A minibinder against a fibronectin type-III domain

The target is a fibronectin type-III domain-containing protein from Sauria.

Target sequence: MPDFINYTPASPSAPRVVDTTMHSISLAWSKPTYDGGADLLGYVLEMKEEGSEQWYRAHTTATLRNAEFIVTGLKTNQKYQFRVAATNVNGMSEFSESSAEIEPVERIGNLKT

Starting binder sequence: SPEEQVERLRRALEPLIQQLPPQDKEHFRQILEQVLKNFLEDGMSKEEARRILRRAFRIYMPEYVAEFERIFDRIFG

Computed backbone of the complex, before any changes:
């Protein structure tokens, strides 16, 4: 039986890739199925490099407002993983599952001309 | 010169950026400055720069995508 105690949100979906370039990865995710009984305040997106155990925040602000983000300044020939959490007034959810490893790449065939 | 093009782009986009809420303004500036740095220092093509910035406009200022394209063409033609 639920009572009036509010909770942190459920985790969002794992971030999915919506576009890449040689120096960027654009990501989107679905908001949590349950906000914890309080409005969502935003998201925290973390990233790590292949071969590292260290996750770090992908953005300079405390949270993101939107369920998408463009990660820029990425190294070529480097794979990255991403995970995301949601926040409300009661705190931060568990992080989502990690994304697959993603490399910033440009479409083949756009390099000549 | 590429440095002149970058400064012209910063100046042209500034009035648009100022219309954003503070958090979105910060995110947009982070994207813009990283793209401009990559263009000047790391071999990013103008086509890649346009593609990233177009997506940033679609996320943050969709009503200005067409104006961005005109500005970009004027500067980088």
């Amino acid at each position: 039986m639920p009572d009036f105690i509010n909770y942190t949100p459920a985790s969002p979906s794992a971030p999915r890739v919506v576009d890449t370039t040689m120096h960027s990865i654009s990501l989107a995710w679905s908001k949590p199925t349950y906000d914890g009984g309080a409005d969502l305040l935003g998201y925290v997106l973390e990233m790590k490099e292949e071969g590292s155990e260290q996750w770090y925040r992908a953005h300079t602000t405390a949270t993101l407002r939107n369920a998408e983000f463009i990660v820029t300044g990425l190294k070529t020939n480097q794979k990255y993983q991403f995970r995301v959490a949601a926040t409300n007034v009661n705190g931060m959810s568990e992080f989502s599952e990690s994304s697959a490893e993603i490399e910033p790449v440009e479409r083949i065939g756009n390099l000549k001309t | 010169s590429p440095e002149e093009q970058v400064e012209r782009l910063r100046r042209a986009l500034e009035p648009l950026i100022q219309q954003l809420p503070p958090q979105d303004k910060e995110h947009f500036r982070q994207i813009l400055e990283q793209v401009l740095k990559n263009f000047l220092e790391d071999g990013m093509s103008k086509e890649e720069a346009r593609r990233i910035l177009r997506r940033a406009f679609r996320i943050y200022m969709p009503e200005y995508v067409a104006e961005f394209e005109r500005i970009f063409d004027r500067i980088f033609g």

All structures here are predicted, and every verdict on binding is computed from them rather than measured.

The first design swaps H to W at position 27, in the binder's second helix. The histidine hydrogen-bonds to target T61 and rests against L64 and F69. The modelled interface deteriorates sharply. Tryptophan touches only F69, and binder Q23 loses contact with target R65. The larger ring probably cannot fit where it would bond to T61.

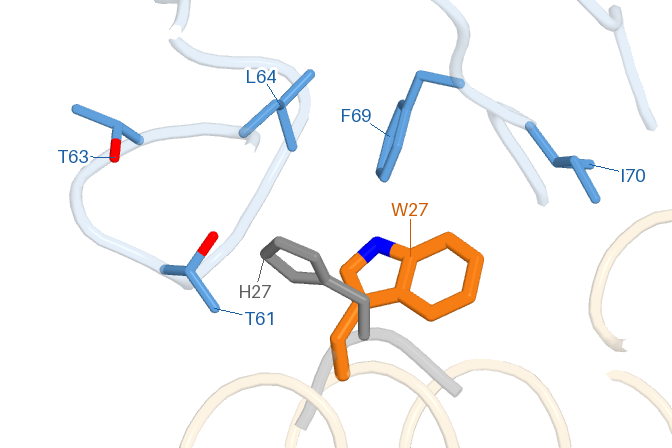
H to W at position 27 beside target T61, L64 and F69, with the old side chain gray, the new one orange and target residues blue. The close-ups each come from a single predicted structure, whose polar contacts are dashed; the description keeps to bonds found in a majority of the models.

The next design combines Q to R at position 23, L to F at position 36 and A to L at position 56. In the second helix, Q23 lies against target T61 and R65 and bonds to the T63 backbone, while L36 has no lasting target contact. A56, in the third helix, only grazes target I70. This design comes out far ahead in the prediction and becomes the running best. R23 keeps the T61 and R65 contacts and hydrogen-bonds to T63 and the L41 backbone, L56 settles against I70, and F36 makes no regular contact. Nearby, binder I31 trades I70 for F69, and the backbone of binder D42 bonds to target H23. Arginine's reach and leucine's nonpolar bulk may both help, but neither can be credited separately.

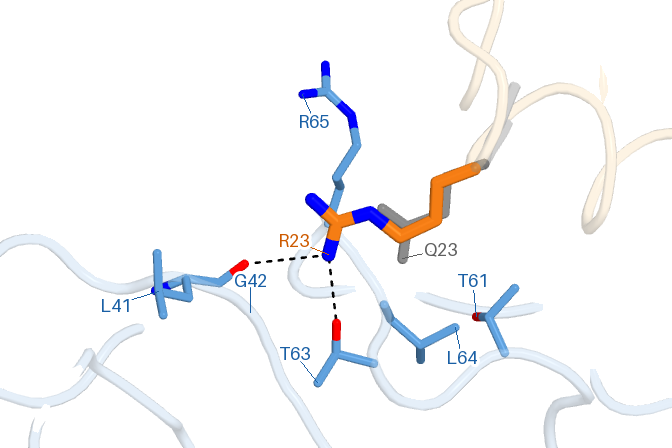
Q to R at position 23, with target L41, T61, T63 and R65.

In the third helix, the next swap is E to K at position 48. The glutamate nestles against target T21, M22 and H23, hydrogen-bonding to T21, H23 and the loop's backbone, although it lies near the like-charged target E106. The swap is predicted to destabilize the complex severely, and no reliable binding arrangement emerges. Lysine might complement E106, but it cannot accept hydrogen bonds, which seems to matter more here.

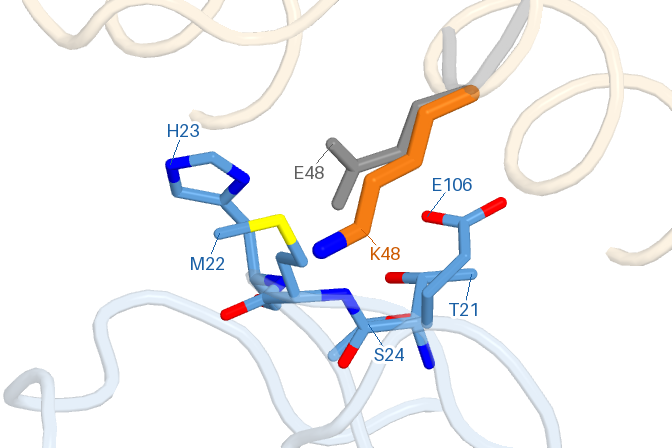
E to K at position 48, laid onto the earlier design's pose, near target T21, M22, H23 and E106.

Another design makes the swaps D to P at position 24, M to L at position 44 and E to Y at position 48. Binder D24 forms a salt bridge with target R65, M44 leans on target H23 from a loop, and E48 bonds to the T21–H23 stretch. The design falls far behind in the prediction, and its placement on the target is uncertain. Losing either carboxylate, or putting proline into a helix, could be responsible.

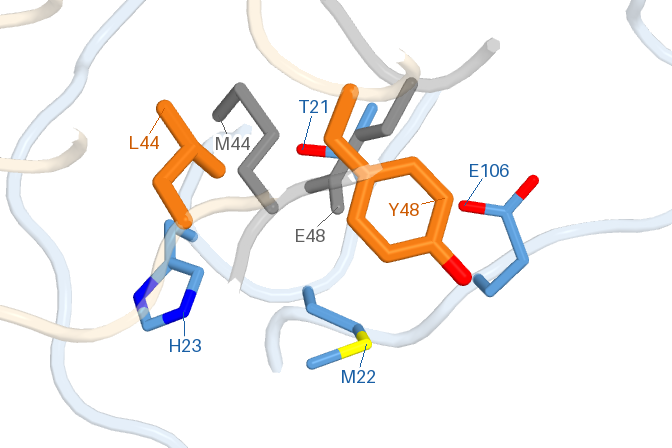
E to Y at position 48 and M to L at position 44, with target T21, M22, H23 and E106.

Further along the third helix comes I to R at position 59, where the isoleucine sits against target E68 and I70. This swap is predicted to impair binding greatly, leaving no dependable model of the complex. Although arginine could in principle pair with E68, a long, charged chain is probably a poor substitute for compact nonpolar contact with I70.

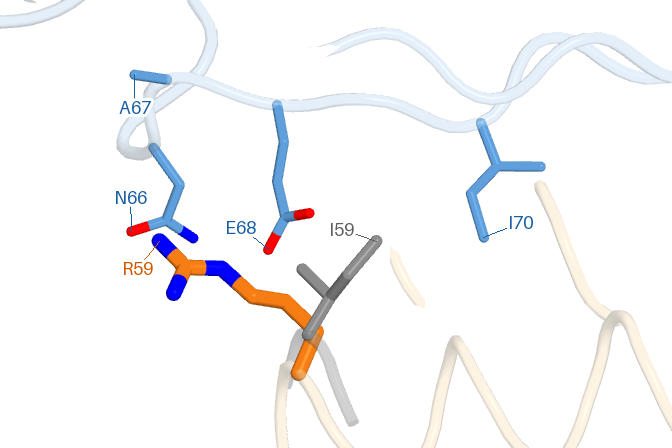
I to R at position 59, near target N66, E68 and I70.

The same isoleucine, between target E68 and I70, is next swapped I to V at position 59. The design underperforms in silico. Valine still touches E68 but no longer reaches I70. Being one carbon shorter, it keeps the nonpolar character but apparently lacks the necessary length.

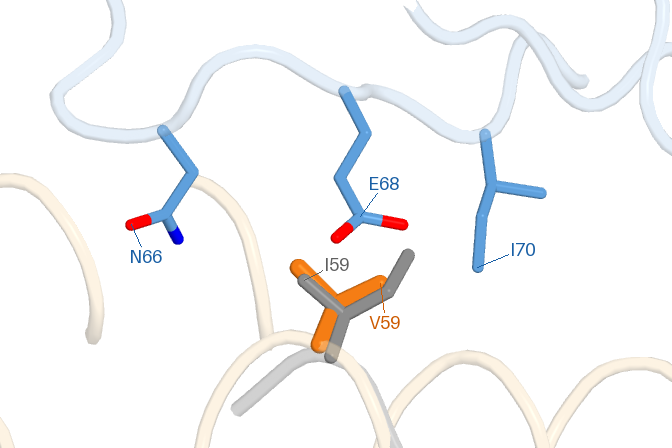
I to V at position 59, near target N66, E68 and I70.

One helical turn back, the swap L to Q at position 56 replaces another side chain that rests on target I70. The modelled interface deteriorates greatly. Glutamine still touches I70, and binder I31 and R55 pick up target T72 and S26, but binder E26 and H27 lose, respectively, their packing and hydrogen bond with target T61. A polar amide likely suits this greasy spot poorly and may unsettle the neighbouring helix.

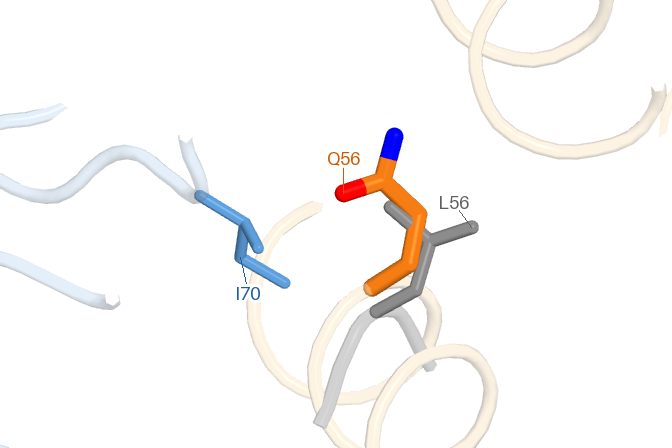
L to Q at position 56, beside target I70.

Back in the second helix, the next design swaps I to K at position 31, where isoleucine contacts the ring of target F69. It underperforms by a wide margin in silico, with no trustworthy docking arrangement. A plausible reason is the cost of burying a charge against a nonpolar strand.

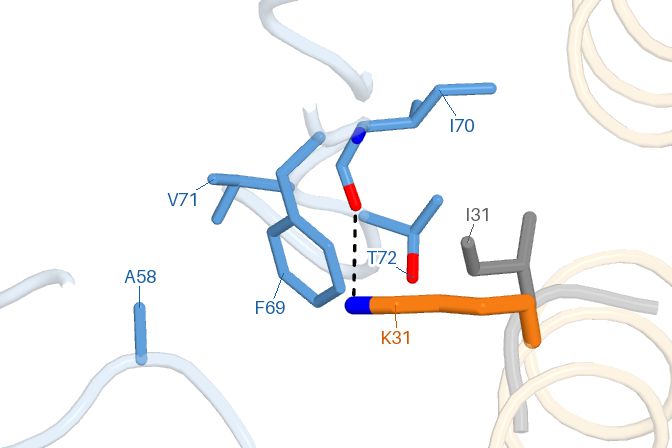
I to K at position 31, near target F69, I70 and T72.

That isoleucine against target F69 is then swapped I to H at position 31. A large loss of stability is predicted for the complex. Histidine keeps F69 and adds hydrogen bonds to target T72 and the I70 backbone, but binder N38 and D42 both let go of target H23. The new bonds apparently do not compensate for replacing a branched, nonpolar side chain.

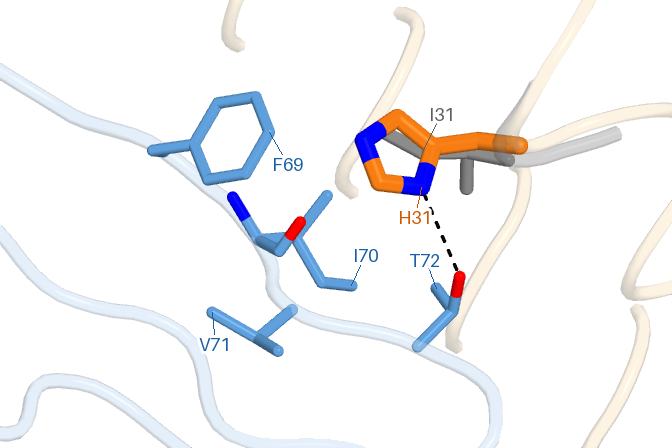
I to H at position 31, near target F69, I70 and T72.

The following design joins E to S at position 26, Q to E at position 34 and I to V at position 59. In the second helix, E26 bonds to target T60 and touches T61, and Q34 lies over T72 and G73; I59 meets E68 and I70. The combination comes out behind in the prediction. S26 keeps the T60 bond but loses T61, E34 retains glutamine's contacts, and V59 again misses I70. Valine alone causes a setback of the same order, so the other swaps need not be at fault.

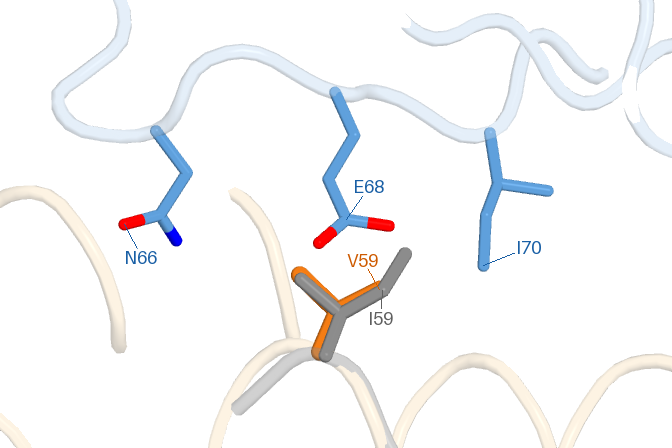
I to V at position 59 in the combined design, with target N66, E68 and I70.

Next is H to N at position 27, replacing the histidine that bonds to target T61 and touches L64 and F69. The modelled interface improves, and this design becomes the running best. Asparagine keeps the T61 bond while giving up L64 and F69. Binder Q30 now lies against target H59 and bonds to the backbones of A58 and T60, in place of its earlier T60 bond. Taken with the tryptophan result, this suggests that position 27 needs a small polar partner for T61 more than an aromatic ring.

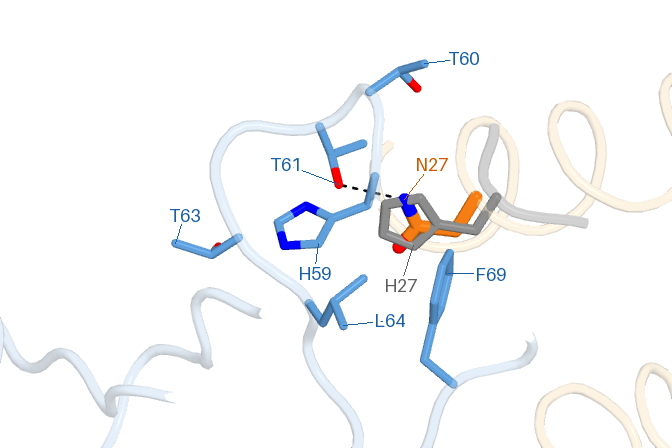
H to N at position 27, with target H59, T60, T61, L64 and F69.

On this new background, E to L at position 48 replaces the glutamate bonded to the target's T21–H23 stretch. The swap is predicted to impair binding severely. Leucine touches only T21, with none of the hydrogen bonds, and binder D42 loses its bond to target H23. As with lysine, relieving the repulsion from target E106 seems a poor exchange for the carboxylate's hydrogen bonds.

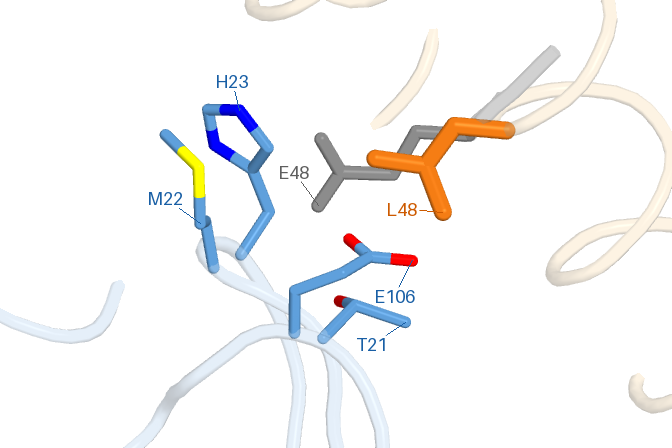
E to L at position 48, with target T21, M22, H23 and E106.

Another combination brings R to P at position 23, Q to E at position 34 and I to L at position 52. Binder R23 bonds to target T63 and the L41 backbone and touches T61 and R65. Q34 covers target T72 and G73, and I52, in the third helix, meets S24. The design underperforms in silico. Proline merely brushes T61, E34 keeps the same neighbours, L52 shifts to T21, and binder Q30 loses its backbone bonds. The missing arginine bonds are a likely cause, though no swap is isolated.

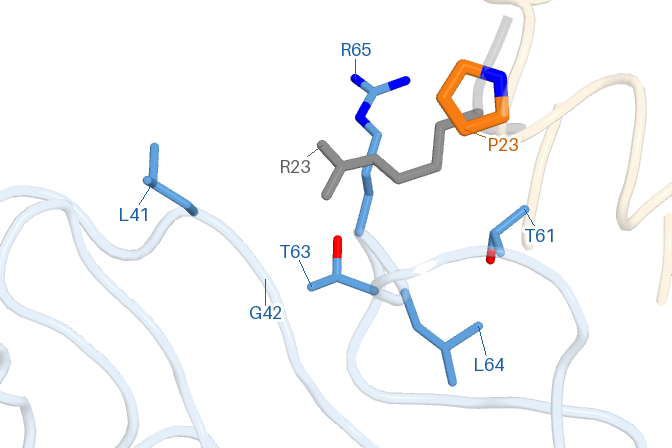
R to P at position 23, with target L41, T61, T63 and R65.

The swap Q to R at position 30 replaces the second-helix glutamine that touches target H59 and T60 and bonds to the A58 and T60 backbones. The modelled interface holds about level, and the running best stays. Arginine keeps only contact with T60, while binder N27 picks up target F69. The glutamine's backbone bonds therefore appear dispensable, or are offset by the new contact.

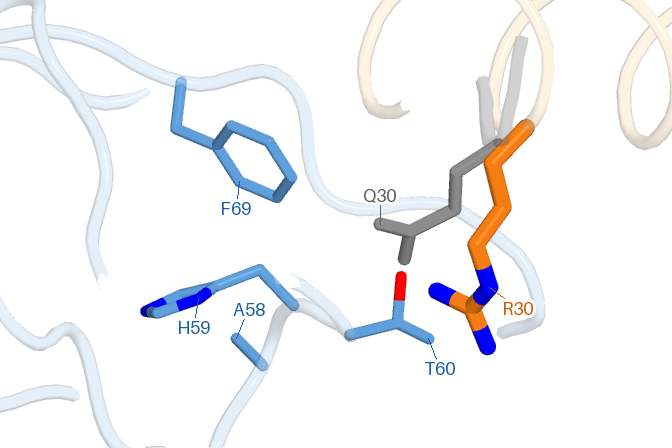
Q to R at position 30, near target A58, H59, T60 and F69.

In the third helix, R to K at position 58 alters a salt bridge partner of target E68. Predicted binding is essentially unchanged, and the swap is not carried forward. Lysine makes no persistent target contact, so this bridge probably contributes little, as is common for ion pairs exposed to water.

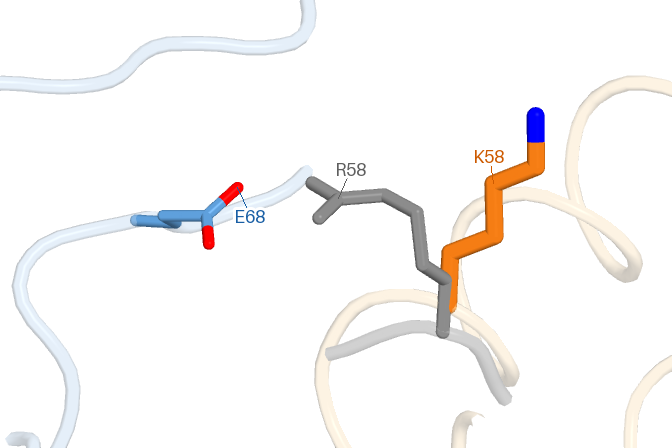
R to K at position 58, beside target E68.

A further design combines N to H at position 38, D to G at position 42 and R to K at position 51. Binder N38 touches target H23, and the loop residue D42 bonds to it through its backbone. R51, in the third helix, forms salt bridges with target D19 and E106, bonds to the T20 backbone and touches T21. The combination is predicted to destabilize the complex greatly. H38 stays on H23, G42 loses contact, and K51 keeps T21 and E106 but not D19 or T20. Lysine cannot span partners as arginine's broad tip does, and glycine may loosen the loop, but their shares of the loss are unknown.

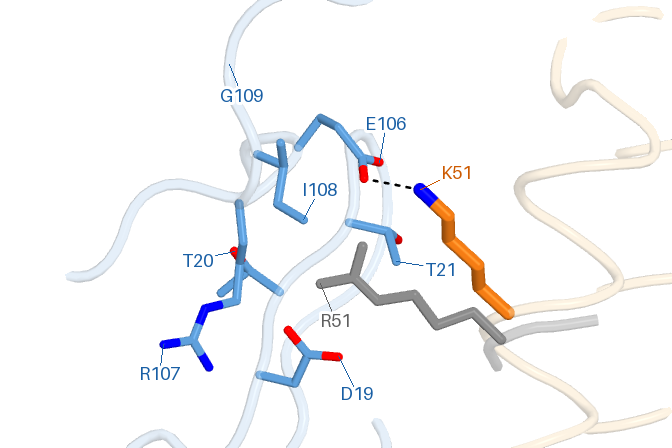
R to K at position 51, with target D19, T20, T21 and E106.

The next swap, I to M at position 31, replaces an isoleucine that in the running best touches both target F69 and I70. It comes out far behind in the prediction. Methionine keeps both neighbours, so the local contacts do not explain the result, although binder R23, E26 and Q30 lose contacts with target T61, T60 and A58, respectively. Since lysine and histidine also fare badly, isoleucine's compact, branched shape may matter alongside its nonpolar character.

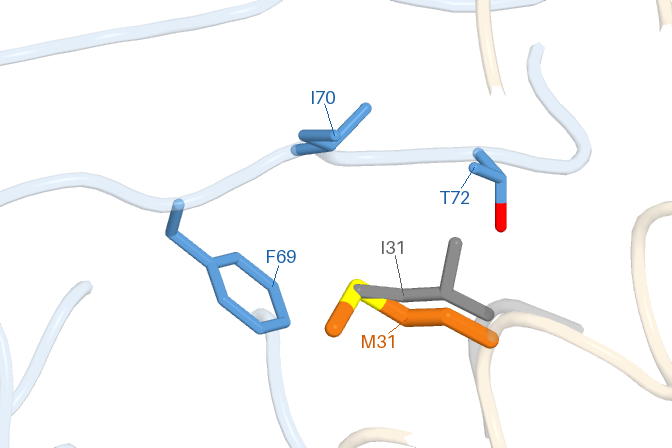
I to M at position 31, with target F69, I70 and T72.

The best design overall carries Q to R at position 23, H to N at position 27, L to F at position 36 and A to L at position 56. It far outperforms the starting binder in silico, and its interface is predicted with confidence.

Final binder sequence: SPEEQVERLRRALEPLIQQLPPRDKENFRQILEQVFKNFLEDGMSKEEARRILRRLFRIYMPEYVAEFERIFDRIFG

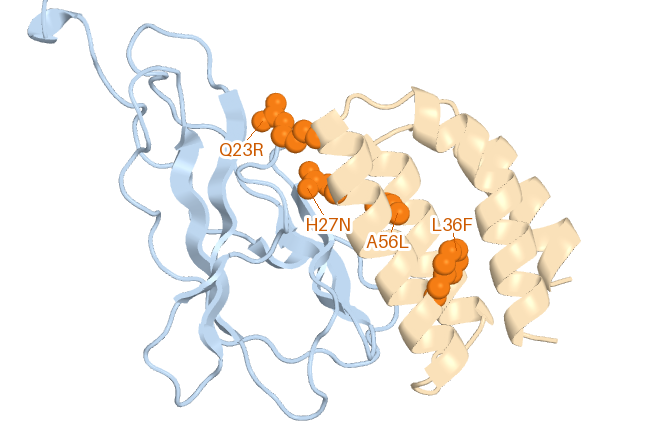
The final complex, with the target pale blue, the binder pale orange and side chains that differ from the start as orange spheres.

The predictions favor a nonpolar centre flanked by polar anchors. Against target F69 and I70, they favor isoleucine at binder positions 31 and 59 and leucine at 56. Polar or charged replacements do poorly there, as do the shorter valine at 59 and the flexible methionine at 31.

On one flank, the target's T21–H23 stretch calls for the hydrogen-bonding glutamate at binder position 48, despite nearby E106, and lysine and leucine are best avoided. Arginine at 51 bridges target D19 and E106, though its value is tested only alongside other swaps. On the other flank, the predictions favor a small hydrogen-bonding side chain at binder position 27 facing target T61, and disfavor tryptophan. Arginine at 23, reaching target L41 and T63, also looks useful, again on evidence from combined swaps. Binder positions 30 and 58 each tolerate the one alternative tried and appear to carry less of the interface.